# Fitting a helical minibinder to TsaE

The surface covered by this binder combined exposed β-strands, neighbouring helices and the loops around them, mixing hydrophobic side chains with polar and charged ones. It belonged to TsaE, a tRNA threonylcarbamoyladenosine biosynthesis protein from Geobacteraceae.

Target sequence: MKELISESNMSTFECGLKLGELLAPGDFVALVGELGAGKTQFVKGIAQGLCVSSDEPVCSPSYTILNIHQGRIPLYHFDLYRLADARQVSELGFDEYFFGTGAAVVEWADRLGSLLPQDNLTVFFNVESAERRKLCFQPTGSRSSELLRRLAAVLP

Starting binder, 64 residues: DRRRRRRQQAQQALEILAKILRRAIAINERNEREGDEERRPLYQGIAILIFYQIHIIPLPLARQ

Computed backbone of the complex, before any changes:
Amino acid sequence: MKELISESNMSTFECGLKLGELLAPGDFVALVGELGAGKTQFVKGIAQGLCVSSDEPVCSPSYTILNIHQGRIPLYHFDLYRLADARQVSELGFDEYFFGTGAAVVEWADRLGSLLPQDNLTVFFNVESAERRKLCFQPTGSRSSELLRRLAAVLP
Amino acid sequence: DRRRRRRQQAQQALEILAKILRRAIAINERNEREGDEERRPLYQGIAILIFYQIHIIPLPLARQ
């Protein structure tokens, strides 16, 4: 597990940008943290790192549950806030797209329960002050561990 | 090339969203038949907004 202290929205965005440059098809990034903790700012960075067009808005898909963005590889951006449990994820078949031709980035991934992929990179967002966030990176398998190693090599 | 790759991504995205939309509609129809009023607004909202994503806010396609 690796920790990063982010002192601003821009720092959180830049961390996401570096991760986005490294993402490969089949990567799964789980984001966990309270409302306003920086999850969506991080995803905006990821989208830029994946070369999603600047004309394409990246907002949390709280209502649609899934927005698909086109980039170097597709970005599958999920927000599970409105779902009560993993059964609703499974009924709609969202889990079928966790391991596709792009990368999945899931806000409120704690709602997944047993649907959470065994090999994933989880990022915990903790609010420490008005501007300060602590991001804790937890890999769970060989793929996610290598992704984190590469990310750590390019972060401050 | 990059333009061909972007068109393939966009087409794949539309197919995925269409499949999810059909599931949301079918679940909503089942809920109506069974009188499950508590779950109806969620699946209706999901279906409407996915339909909007497919038909009203076009996904990026490779430029001509």

Every structure and binding outcome described here was computed, not measured. Each candidate was made from the template, the best design so far, and compared with it. Because swaps came in groups, the explanations are inferences.

## The patch around Glu91 and Leu92

Were the binder to take on I27V/Y43R, the predicted result would be a loss of binding. In the template, binder Ile27 and Tyr43 both rested against target Leu92 and also reached Glu91, the tyrosine through a hydrogen bond. The candidate could not be placed reliably, perhaps because a shorter side chain and a charged one covered the leucine poorly.

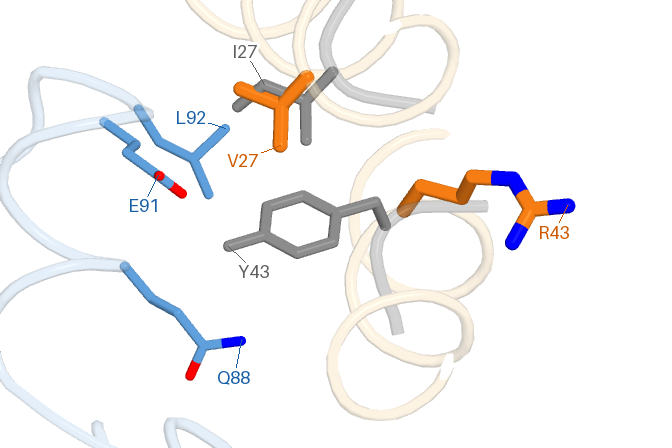
I27V/Y43R beside target Gln88, Glu91 and Leu92, with old side chains gray, new ones orange and target residues blue. Here and below, any dashes link polar atoms that lie close in one sampled model; a bond that most other predictions lack is treated as absent in the text.

Setting I20V/N31Y/L49A against the template gave the predicted advantage to the candidate. Binder Val20 kept target Phe94 but gave up Tyr97, Tyr31 grazed Glu91, and Ala49 met Tyr63 and Thr64 as leucine had. Binder Arg6 gained contacts with target Gln70 and the Cys51 backbone. Smaller side chains may have let the helices settle better. This candidate became the template.

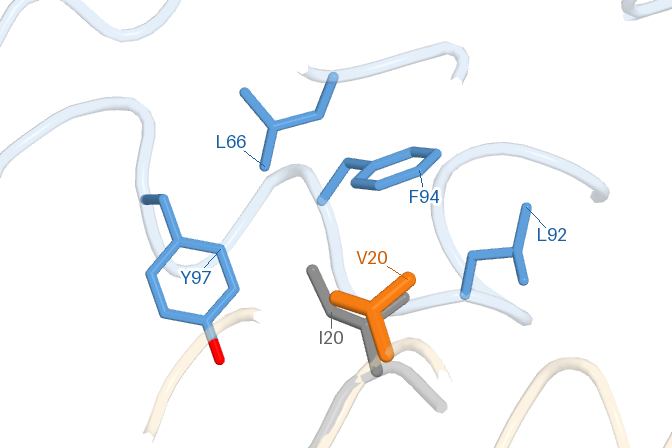
I20V with target Leu66, Leu92, Phe94 and Tyr97.

With K19G/A24T/I46M, predicted binding went down. Binder Met46 added target Leu92 to its Ile65 contact, and Thr24, like alanine, only brushed Leu92. Gly19 lost a marginal touch on target Tyr97, while binder Ala49 left Tyr63. Glycine and threonine both favor helices less than the residues they replaced, which may have outweighed the added packing.

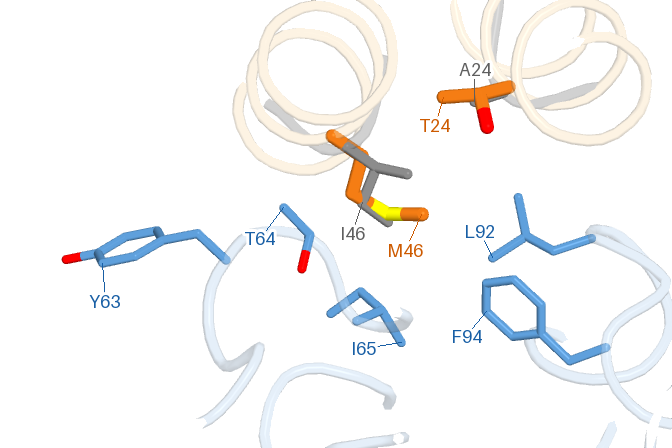
I46M and A24T with target Tyr63, Thr64, Ile65, Leu92 and Phe94.

## The strand carrying Gln70

Adopting R6L/A10W/V20A would, by prediction, weaken binding. Binder Trp10 lay against target Gln70, which alanine had hardly reached, and Ala20 still met Phe94. Leu6, however, could not reproduce arginine's hydrogen bond to the target Cys51 backbone, and binder Gln53 lost its bond to Asn67. Extra bulk apparently did not repay these losses.

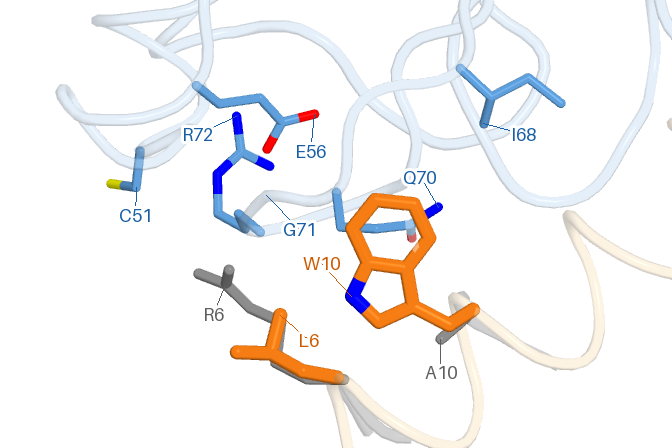
R6L/A10W with target Cys51, Glu56, Ile68, Gln70, Gly71 and Arg72.

Between Q9L/A10R/A49P and the template, the computed advantage lay heavily with the template. No dependable complex emerged. Leucine could not replace binder Gln9's hydrogen bond to the target Gly71 backbone, and arginine added bulk near Gln70. Proline at 49 probably distorted the binder's second helix where it faced target Tyr63 and Thr64.

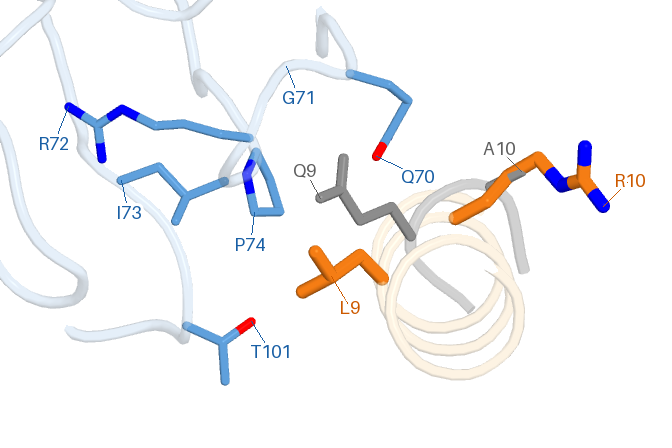
Q9L/A10R with target Gln70, Gly71, Arg72, Ile73, Pro74 and Thr101.

## Leu66, Ile68 and the adjoining loops

What L17I/V20R/L42F did to predicted binding was to lower it. Binder Ile17 lost target Ile68, and Arg20 left Phe94 to hydrogen-bond with the Thr64 and Leu66 backbones. Phe42 added target Ile65 and Gln88 to its Arg82 contact. The whole binder shifted, suggesting that these side chains fitted the original arrangement poorly.

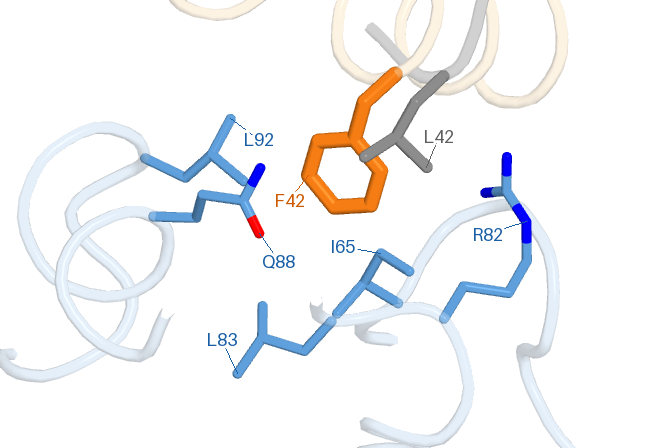
L42F with target Ile65, Arg82, Leu83, Gln88 and Leu92.

Were the binder given L17F/G45N, the modelled result would be a large improvement in binding. Binder Phe17 spanned target Leu66 and Ile68, where leucine had reached only Ile68. Asn45 settled against target Tyr63, which glycine had scarcely touched, and binder Leu42 and Ile46 joined it there. Broader coverage of both patches seemingly outweighed the hydrogen bonds that binder Gln53 lost to Leu66 and Asn67. Both swaps were carried forward.

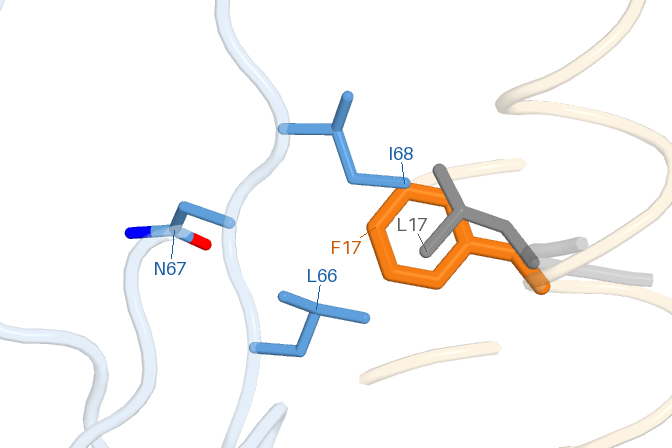
L17F with target Leu66, Asn67 and Ile68.

## The helical rim near Glu96

Weighing R23S/R30M/Q64M against the template gave the template a wide predicted advantage. Binder Arg23 had formed a salt bridge with target Glu96 and a hydrogen bond to the Leu92 backbone, while Arg30 had paired with Glu91. Gln64 had no stable partner. The candidate found no reliable placement, plausibly because neutral replacements left the acidic rim unmatched.

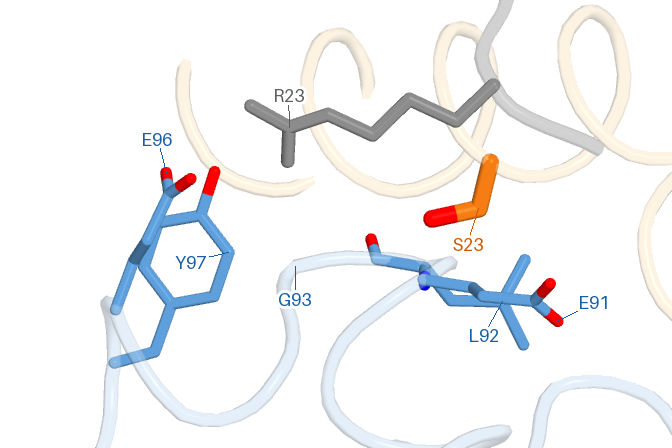
R23S, laid onto the template's pose, with target Glu91, Leu92, Gly93, Glu96 and Tyr97.

Under K19L/A24S/P60A, predicted binding fell sharply. The model could not dock this candidate with confidence. Yet binder Lys19 and Ala24 had only skimmed target Tyr97 and Leu92, and Pro60 had made no lasting contact, so the contacts did not explain the result.

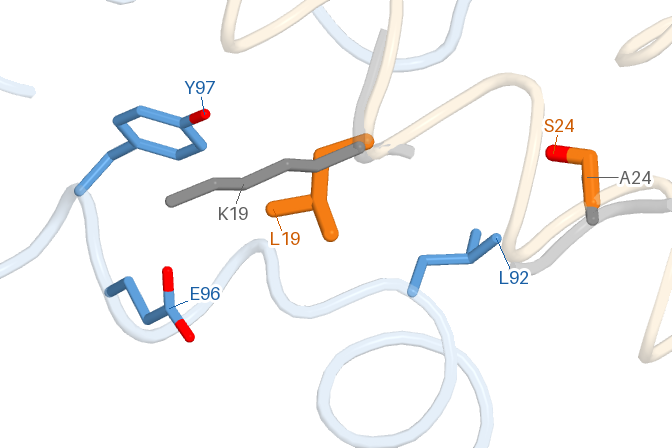
K19L/A24S with target Leu92, Glu96 and Tyr97.

## Gln70, Gln88 and the Tyr63 loop

Taking on A13E/R39Q/P41L would be expected to improve binding. Binder Glu13 retained alanine's contact with target Ile68 and added a hydrogen bond to Gln70. Gln39 bonded to target Gln88, whereas the template's arginine had lacked a steady partner. Leu41 made no lasting contact but may have steadied the helix by replacing proline. Binder Val20 also gained target Leu92. This candidate became the template.

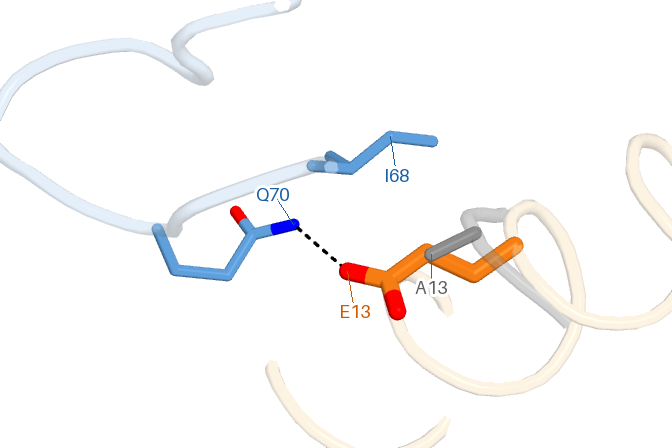
A13E with target Ile68 and Gln70.

R4E/Q9E/Y43F against the template was a predicted tie. Binder Glu9 and Phe43 kept their packing but lost hydrogen bonds to target Gln70 and Gln88, respectively, while position 4 remained unengaged. Binder Tyr31 picked up a bond to Gln88, possibly compensating. The template was retained.

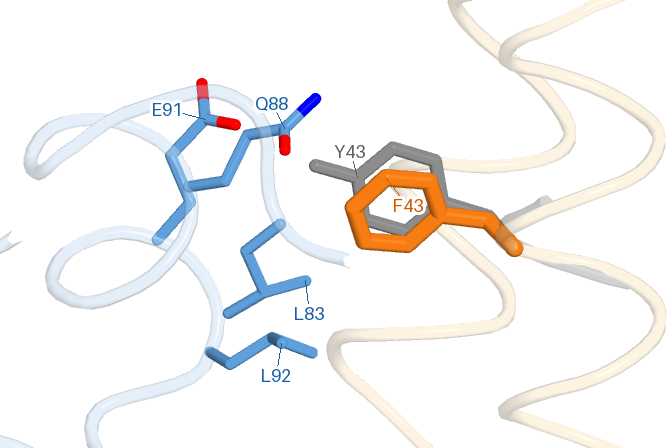
Y43F with target Leu83, Gln88, Glu91 and Leu92.

With N45R/I50E, computed binding dropped steeply. Binder Arg45 still lay on target Tyr63, and Glu50 pressed on Thr64, which isoleucine had barely reached. However, binder Phe17 lost target Leu66 and Val20 lost Leu92. Placing charges beside the hydrophobic centre may have loosened its packing.

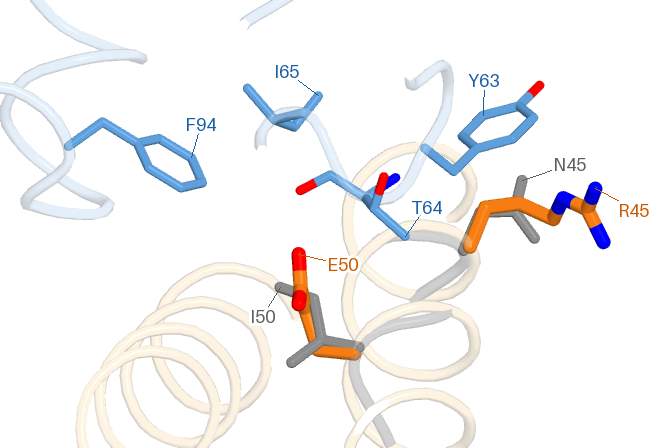
N45R/I50E with target Tyr63, Thr64, Ile65 and Phe94.

Were the binder to carry Q9E/R40A, the prediction would be essentially no change in binding. Binder Glu9 again stayed against target Gln70 without glutamine's hydrogen bond, and neither residue at position 40 held a target contact. That bond appeared dispensable.

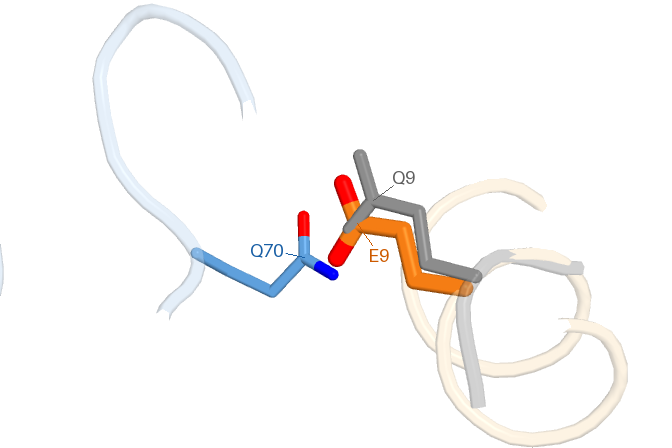
Q9E with target Gln70.

## The Glu91 helix and the strand edge

Comparing I27K/Y31D/L42F with the template gave a strong predicted advantage to the template. Binder Lys27 kept target Glu91 but lost Leu92, and Asp31 lost tyrosine's faint contact with Arg87. Phe42 turned from target Tyr63 toward Leu83 and Gln88. Reduced cover of Leu92 and Tyr63 was a plausible cost.

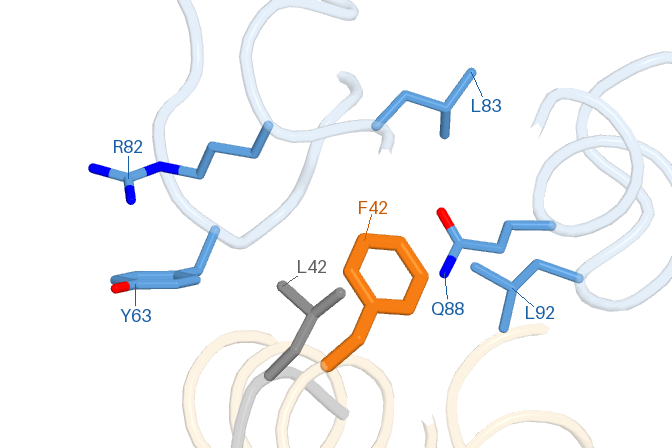
L42F with target Tyr63, Arg82, Leu83, Gln88 and Leu92.

The effect of K19Y/R30A on predicted binding was a large decline. Binder Tyr19 gained packing on target Glu96 and Tyr97 and a hydrogen bond to Glu96, but binder Arg23 lost its salt bridge there. Ala30 gave up the salt bridge to target Glu91. Losing these ion pairs seemingly cost more than was gained from the tyrosine or from removing a positive charge near target Arg87.

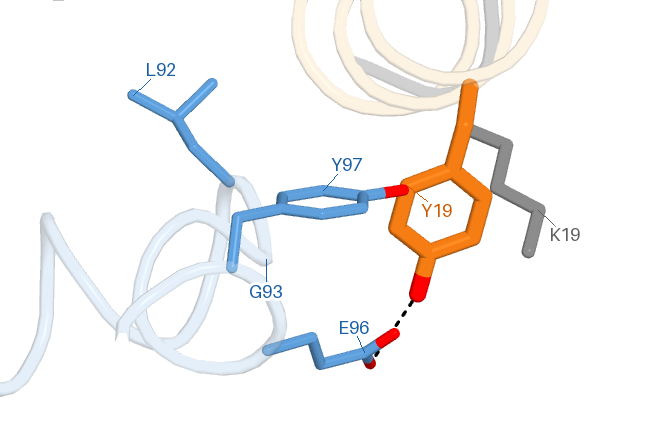
K19Y with target Leu92, Gly93, Glu96 and Tyr97.

Introducing Q9E/Q11L would leave predicted binding about where it was. Binder Glu9 once more touched target Gln70 without a hydrogen bond, and Leu11, like glutamine, had no steady partner on the target. The template stayed.

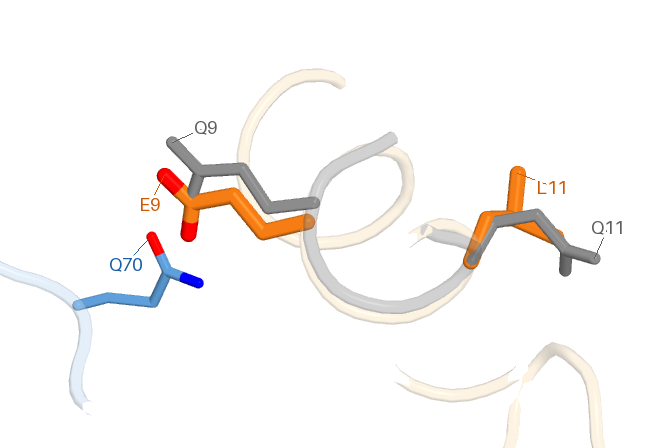
Q9E/Q11L with target Gln70.

## What the TsaE surface favored

The best design carried A13E/L17F/I20V/N31Y/R39Q/P41L/G45N/L49A. It had a confidently modelled interface and was predicted to bind far better than the starting binder.

Final sequence: DRRRRRRQQAQQELEIFAKVLRRAIAINERYEREGDEEQRLLYQNIAIAIFYQIHIIPLPLARQ

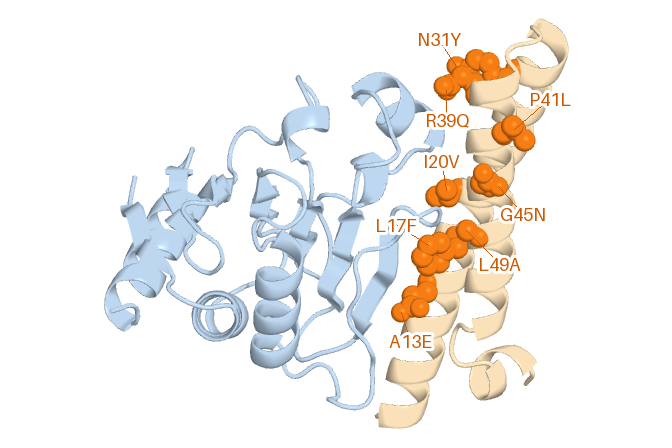
The final complex, with the target pale blue, the binder pale orange and side chains differing from the start as orange spheres.

The predictions favored a hydrophobic centre on the binder's first helix: Ile16 against target Tyr76 and Tyr97, aromatic Phe17 across Leu66 and Ile68, compact Val20 on Leu92 and Phe94, and Ile27 on Leu92. On the second helix, they favored Leu42, Asn45, Ile46 and a small Ala49 around target Tyr63, with an aromatic ring at 43 covering Leu92.

At the edges, the predictions favored binder Arg23 and Arg30 opposite target Glu96 and Glu91, and hydrogen-bonding side chains at 13 and 39 for Gln70 and Gln88. Position 9 accepted glutamine or glutamate.

Although no swap was tested alone, the predictions argued against removing those arginines, adding charge at 20, 27, 43, 45 or 50, enlarging Leu42 to phenylalanine, or putting glycine or proline into the helices. Every candidate that altered binder Lys19 or Ala24 also fared worse, so the predictions favored keeping both despite their faint contacts.